Engineer: The target is an alpha/beta-hydrolase from Agaricomycetes: MRWLRAIAIFGSIVACASRQFPLPLPVGGIPDSAYDELVRFAKFSSAVYQLICPRPLGSTLVESFTSLITDAHGFVARDDETKEIVVAFRGSKDLEDLLTADGNVILIPYESPGVQLNSTEPVEVHAGFLISFNSIARTAIGVVQDQLESYPNYTVVVTGHSLGGAIASLASVSFRVHFPSAHIRLFTFGQPRTGNPGYADVVGKLLGHNNVYRAVHTWDGVPTILPESWGYRHHATEYWQYMEPPEPSTVRRCSGQEDPSCSDSIASTGINLAHGLYFGQIMTADATLCL

The starting design is an 85-residue minibinder: MKIMFFAQPKEGLPVHGSPEKIGENRYSVKMNIFYPDGSLEKLEKHAKSVEVEPTDDPEILRLKIVFDDGEVLETEVHKLNIEFL

Modelled complex:
């Protein structure tokens, strides 16, 4: 019997005070190691907002790149202690325009330099996000390829916040196709829905659900601003910090693409304060992350 | 008035709640109860009062909801776990 009528008997909870909870499942919770990685890549996703970031989280900056046409921006860093090649993409202050203009919000086939997907269903993505990624795609692929030639056993970690999270998702699929021998992990924070069901399926198929960490902070509204009724679908796997403060016990690993027991279970509205804060990191330019 | 909150009672399950005033002394309170097995129970109840008061700790508020059936939810919430809409 669950905590039957626990809400209906809030005044009677004292009568149930001696009941033991099941020991093997803590209330909310992920391993400390997974939590520490979420904190670390939230900081990388913030560091990329700093225009000049010579030592992202103490790592070696390999190259930064910006499209003058789209303002898409990112960097590649290498951490020799963790054996990681970290690719971070910046969110845009023009997120509202990307989410409201009809030419941006339409779903179009995922067509990107050197990518051919083997899918029996349509694989479609947000036009604006794809245009942004494609404007820097060849540069990002080239830098990662050069690093993998020198460091073939390093893990490629792709990360970003907000728009940068959507770009990071698109990039992770591209890198999987270009680098079939590489281990690729994806960490996003406040990522809007990025593509259709076919795209969500491709992310899971190519990356694996255990290699994708799509973090949502409480009632952040950006993840839901592109609704499912427009043909959009989140890819797995959601990691939902369901309450404050940020700690391993307040984060849930969700199930599937659109888990109804996770952030979809609560109301959220637009760009709000929850969107600007992930795991204690204010998601803006922060020079202290670049020393 | 509309409120959103997350609460972890000392003895009980985590609760997300969104009380919304629908009239004089009338509130609709939608709640999600989070179970240890990862499942969730959705409830909607009506309440006659929803009150938020300070405590001795400046980071902690006390939330009290008196439901129409006479039940009372009284819990402490961190100020970051409550939002007034």
């Amino acid at each position: 019997m669950r905590w039957l009528r626990a809400i209906a008997i809030f005044g009677s909870i004292v009568a149930c005070a001696s009941r033991q909870f099941p020991l093997p499942l803590p209330v909310g919770g992920i391993p400390d190691s997974a939590y520490d990685e979420l904190v670390r890549f939230a900081k990388f996703s913030s560091a990329v907002y700093q225009l000049i970031c010579p030592r992202p989280l103490g790592s070696t900056l390999v190259e930064s790149f910006t499209s003058l046409i789209t303002d898409a921006h990112g960097f590649v860093a290498r951490d020799d202690e963790t054996k990681e090649i970290v690719v971070a993409f910046r969110g845009s202050k023009d997120l509202e325009d990307l989410l409201t203009a009809d030419g941006n919000v339409i779903l179009i086939p995922y067509e990107s330099p050197g990518v051919q997907l083997n899918s029996t269903e349509p694989v479609e993505v947000h036009a604006g996000f794809l245009i942004s990624f494609n404007s820097i795609a060849r540069t990002a692929i080239g830098v990662v390829q050069d690093q993998l030639e020198s460091y073939p056993n390093y893990t490629v970690v792709v990360t970003g916040h907000s728009l940068g999270g959507a770009i990071a998702s698109l990039a992770s699929v591209s890198f999987r196709v270009h680098f079939p021998s590489a281990h690729i992990r994806l960490f996003t924070f406040g990522q809007p829905r990025t593509g259709n069901p076919g795209y969500a399926d491709v992310v899971g198929k190519l990356l694996g659900h255990n290699n994708v960490y799509r973090a949502v902070h409480t009632w952040d509204g950006v993840p839901t601003i592109l609704p499912e009724s427009w043909g959009y679908r989140h890819h797995a796997t959601e990691y939902w910090q369901y309450m404050e403060p940020p700690e391993p016990s307040t984060v849930r690993r969700c199930s599937g693409q659109e888990d109804p027991s996770c952030s979809d279970s609560i109301a959220s509205t637009g760009i709000n304060l929850a969107h600007g804060l992930y795991f204690g990191q204010i998601m803006t330019a922060d020079a202290t992350l670049c020393l | 008035m509309k409120i959103m909150f997350f609460a972890q009672p000392k003895e009980g399950l985590p609760v997300h709640g969104s009380p919304e005033k629908i009239g004089e002394n009338r509130y609709s309170v939608k709640m999600n109860i989070f179970y240890p097995d990862g499942s969730l129970e959705k409830l909607e109840k009506h309440a006659k009062s929803v009150e938020v008061e300070p405590t001795d700790d400046p980071e902690i508020l006390r939330l009290k909801i008196v439901f129409d059936d006479g039940e009372v939810l009284e819990t402490e919430v961190h100020k970051l776990n409550i939002e007034f809409l």

Where does it sit?

Analyst: Mostly against target loops. Binder Phe6 lies among target Trp219, Trp240, Tyr242, Met243 and Ile266, a largely nonpolar patch, while binder Phe34 rests on target Trp240 and Arg252. Binder Asn32 hydrogen-bonds to the backbone of target Ser265. All structures and binding effects here come from computation, not measurement.

Engineer: Call the best design so far the template. What does the first trial, F6P, do?

Analyst: It is predicted to diminish binding. The variant has no reliable pose, but proline removes the ring that touches that nonpolar patch and, lacking a backbone NH, may also disturb the binder's first strand.

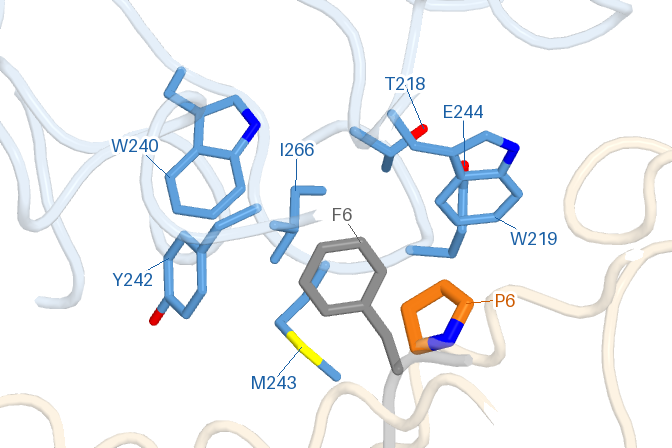
F6P is shown with the old side chain gray, the new one orange, and target residues including Trp219, Trp240 and Tyr242 blue. Dashes in these pictures mark polar contacts in a single prediction; the discussion ignores those that don't recur across predictions.

Engineer: What about P36Q with K42Y?

Analyst: Computed binding goes down, so the template stays. Binder Pro36 only grazes target Leu25, as binder Lys42 does target Ser265. Such faint contacts explain little, and the variant's placement is uncertain.

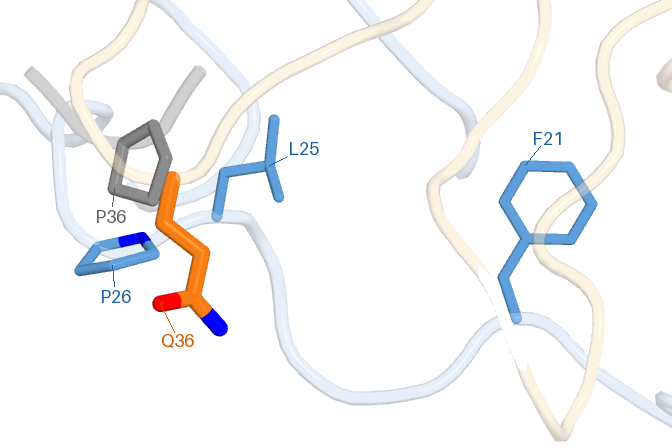
P36Q is shown beside target Phe21, Leu25 and Pro26.

Engineer: And S18E together with N81G?

Analyst: The pair is predicted to boost binding, and both enter the template. Binder Glu18 brushes target Ile266 and Ala267, where serine made no steady contact. Binder Asn81 lay against target Met243 and Glu244, hydrogen-bonding to the latter's backbone; glycine merely skims Trp219 and Glu244. The binder shifts: its Lys42 gains a hydrogen bond to the target Ser265 backbone, its His78 meets target Pro245, and its Met4 leaves target Ala267. A more flexible loop may allow this, but neither mutation is tested alone.

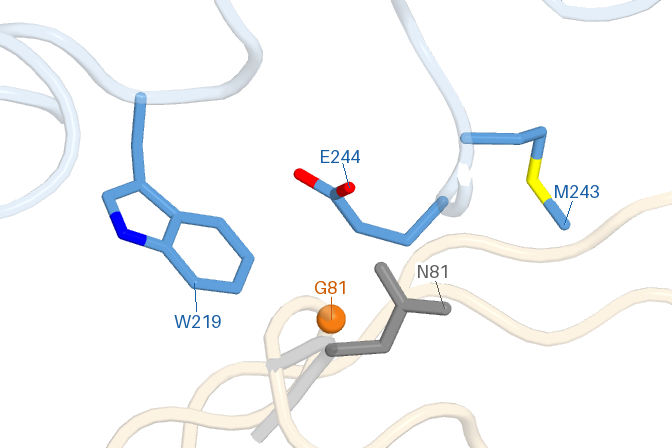
N81G is shown with target Trp219, Met243 and Glu244.

Engineer: How does E83M fare?

Analyst: It is computed to be favorable and is kept. Both side chains on this binder strand lie against target Trp219, but methionine plausibly suits the indole ring better because it carries no charge. The pose also adjusts, bringing binder Met4 onto target Thr269.

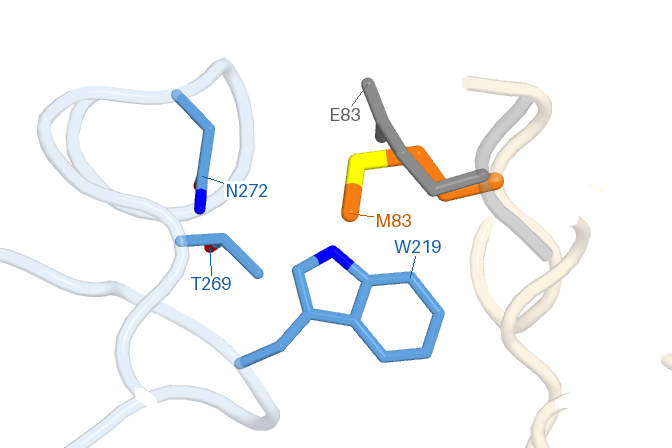
E83M is shown near target Trp219, Thr269 and Asn272.

Engineer: What happens with V72L and G81V?

Analyst: That variant is predicted to bind far more weakly and is dropped. Binder Val72 has no lasting target contact, while Gly81 sits in a loop beside target Trp219 and Glu244. A branched valine might crowd or strain that loop, though no dependable pose emerges and V72L could contribute.

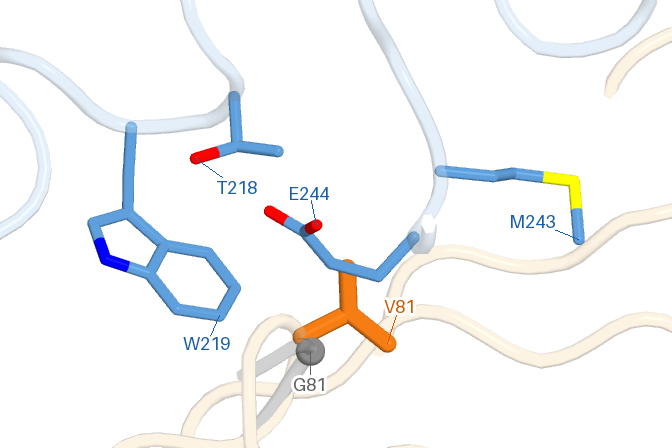
G81V is laid onto the earlier pose, near target Trp219, Met243 and Glu244.

Engineer: And the trial with P36D and E71D?

Analyst: Together they are predicted to be harmful, so neither stays. Binder position 36 keeps a light touch on target Val27 but loses Leu25, and position 71 loses its faint contact with target Ser12. The shifted pose also separates binder Met4 from target Thr269, which may matter more.

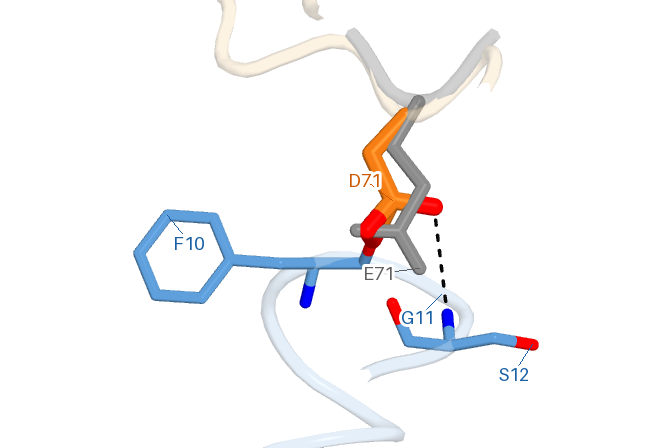
E71D is shown near target Phe10, Gly11 and Ser12, with the old binder laid onto the new pose.

Engineer: What do K10L and H78Y do?

Analyst: Computed binding goes up, and both join the template. Binder position 10 just trades a glancing contact with target Leu23 for one with Pro24. Binder Tyr78 keeps histidine's contacts with target Glu244 and Pro245, adds Pro22 and Leu23, and hydrogen-bonds to the Leu23 backbone. The longer side chain seems to bridge two target loops. As the pose moves, binder Gln8 reaches target Leu25 and Pro26, and binder Ile60 reaches target Pro22.

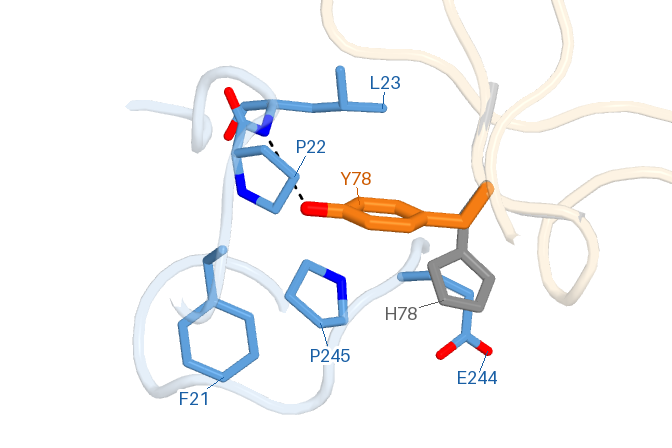
H78Y is shown among target Pro22, Leu23, Glu244 and Pro245, with the old binder laid onto the new pose.

Engineer: Suppose Y78H restores the histidine, leaving Leu10 in place?

Analyst: That is predicted to diminish binding sharply. Histidine holds only target Glu244, the hydrogen bond disappears, and binder Gln8 comes away from target Pro24, Leu25 and Pro26. This single mutation isolates the tyrosine's value and supports the bridging idea. Tyr78 stays.

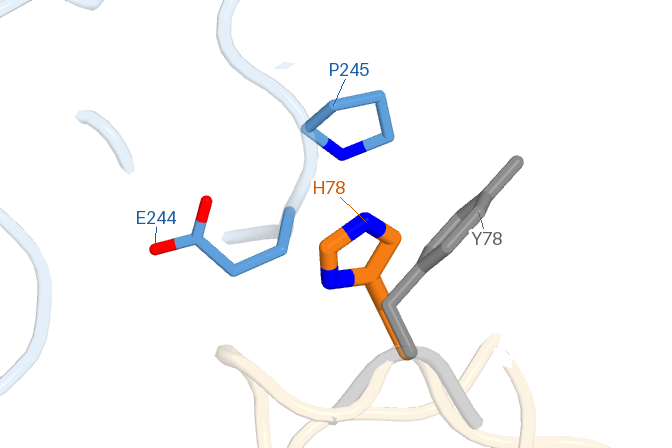
Y78H is shown by target Glu244 and Pro245, with the old binder laid onto the new pose.

Engineer: How about K42H?

Analyst: It is computed to be strongly unfavorable, so lysine remains. Binder Lys42 hydrogen-bonds to the backbone of target Ser265. Histidine is probably too short and rigid to do the same, although the variant cannot be placed with confidence.

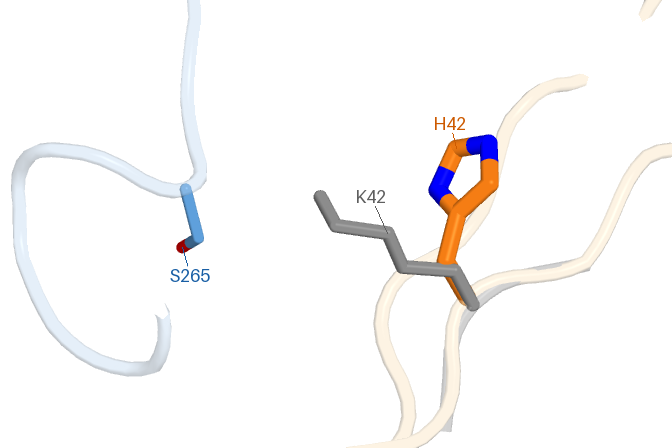
K42H is laid onto the earlier pose beside target Ser265.

Engineer: What comes of M4A with P14F?

Analyst: Computed binding goes down steeply, and both are discarded. Binder Ala4 still touches target Trp219 but lacks methionine's reach to Thr269. Binder Phe14 meets target Tyr242 and Met243, as proline did, yet the pose changes and binder Gln8 loses target Pro24 through Pro26. A new contact between binder Ile33 and target Ile13 evidently doesn't compensate. Lost reach, added bulk or both could be responsible.

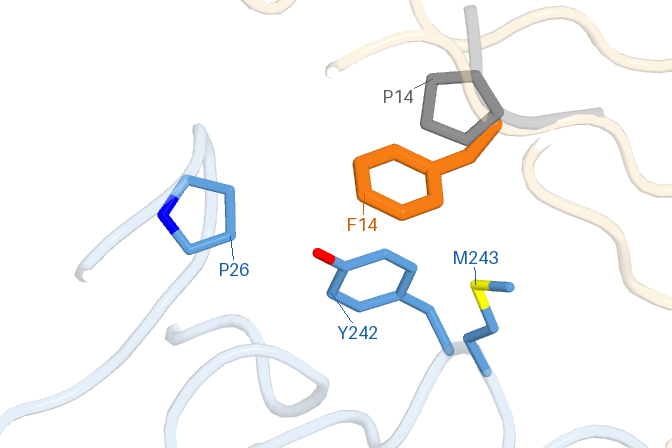
P14F is shown with target Pro26, Tyr242 and Met243, the old binder laid onto the new pose.

Engineer: And L80M?

Analyst: It is predicted to be harmless, with no clear gain, so the template keeps leucine. Either side chain in this binder loop rests on target Glu244, consistent with their similar size. Binder Ile60 loses target Pro22 at no apparent cost.

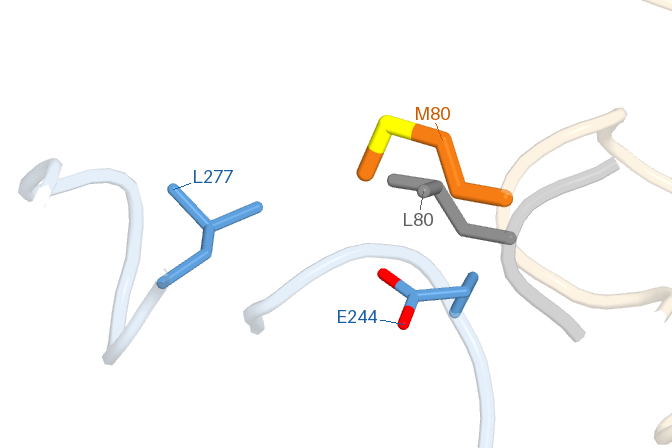
L80M is shown next to target Glu244 and Leu277.

Engineer: What does M83F do?

Analyst: The variant is predicted to bind much more weakly, and methionine stays. Binder Phe83 keeps target Trp219 but loses Thr269. In the altered pose, binder Met4 also leaves Thr269, and binder Tyr78 leaves target Pro22. Since methionine beats both glutamate and phenylalanine, this spot seems to prefer a side chain that is both nonpolar and flexible.

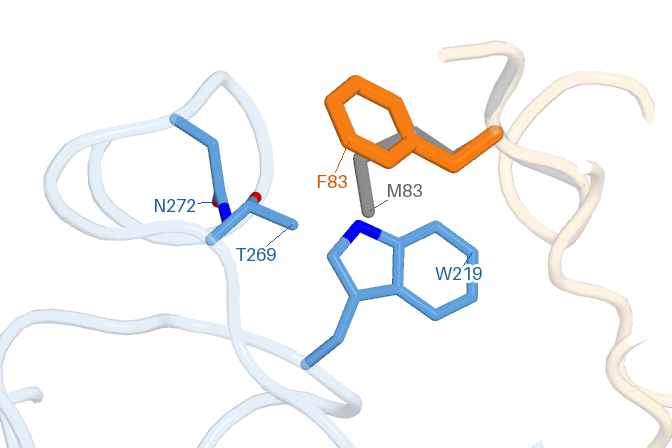
M83F is shown near target Trp219, Thr269 and Asn272, with the old binder laid onto the new pose.

Engineer: What about L10S?

Analyst: Computed binding is essentially unchanged, and leucine is retained. Both residues only skim target Pro24; serine also brushes target Phe10, and binder Met4 picks up target Ala267. Binder position 10 appears to contribute little.

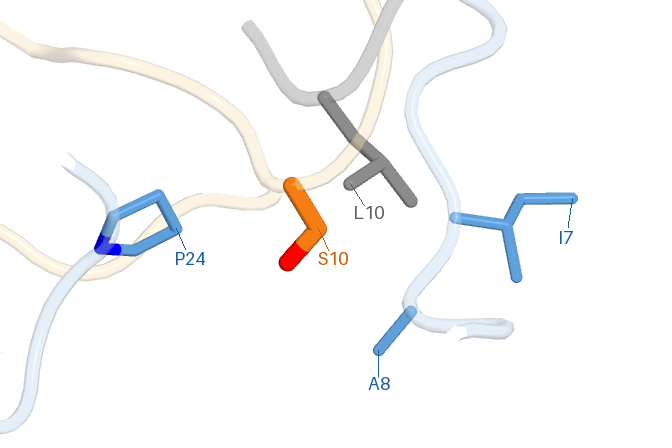
L10S is shown with target Ile7, Ala8 and Pro24.

Engineer: And Q8I with F34A?

Analyst: They are predicted to be very harmful and are not adopted. Binder Gln8 spans target Pro24, Leu25, Pro26 and Met243, while binder Phe34 covers target Trp240, Tyr242 and Arg252. Alanine removes a ring suited to aromatic and arginine neighbours, and branched isoleucine may not fit where glutamine does. With two mutations and no trustworthy pose, the cause stays unresolved.

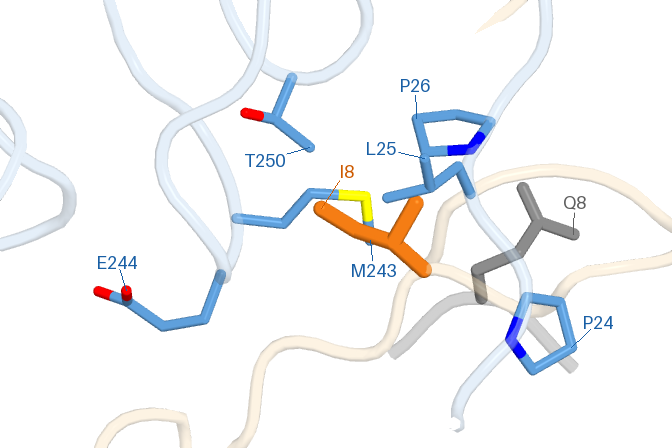
Q8I is laid onto the earlier pose, near target Pro24, Leu25, Pro26 and Met243.

Engineer: Which design is best overall?

Analyst: The one carrying S18E, N81G, E83M, K10L and H78Y: MKIMFFAQPLEGLPVHGEPEKIGENRYSVKMNIFYPDGSLEKLEKHAKSVEVEPTDDPEILRLKIVFDDGEVLETEVYKLGIMFL

It is predicted to bind far more tightly than the start, and its interface is modelled with confidence.

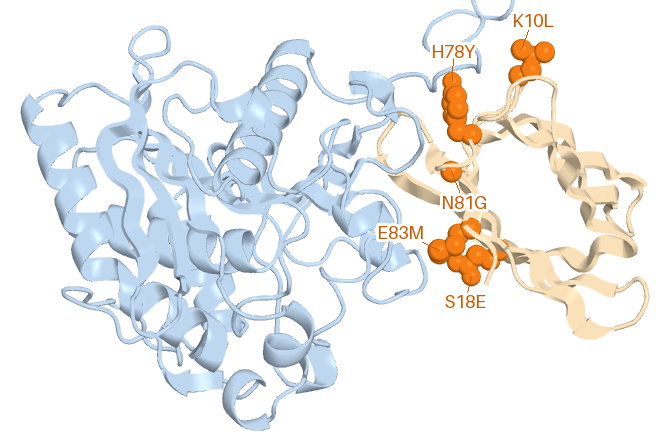
The whole final complex is shown with the target pale blue, the binder pale orange and side chains differing from the start as orange spheres.

Engineer: So what does this target want from a binder?

Analyst: The predictions favor aromatic rings at binder positions 6 and 34, over target Trp240 and Tyr242, and flexible methionines at 4 and 83, against target Trp219 and Thr269. They favor binder Tyr78 and Gln8 linking the target's Pro22–Pro26 and Met243–Pro245 loops, with binder Lys42 and Asn32 hydrogen-bonding to the target Ser265 backbone. Single mutations support the choices at 6, 42, 78 and 83; the others, like glycine at 81, rest on contacts or paired mutations.

Binder positions 10 and 80 tolerate the substitutions tried. The predictions argue against proline at 6, histidine at 42 or 78, and glutamate or phenylalanine at 83, and less certainly against shrinking 4 or 34 or adding bulk at 14 or 81.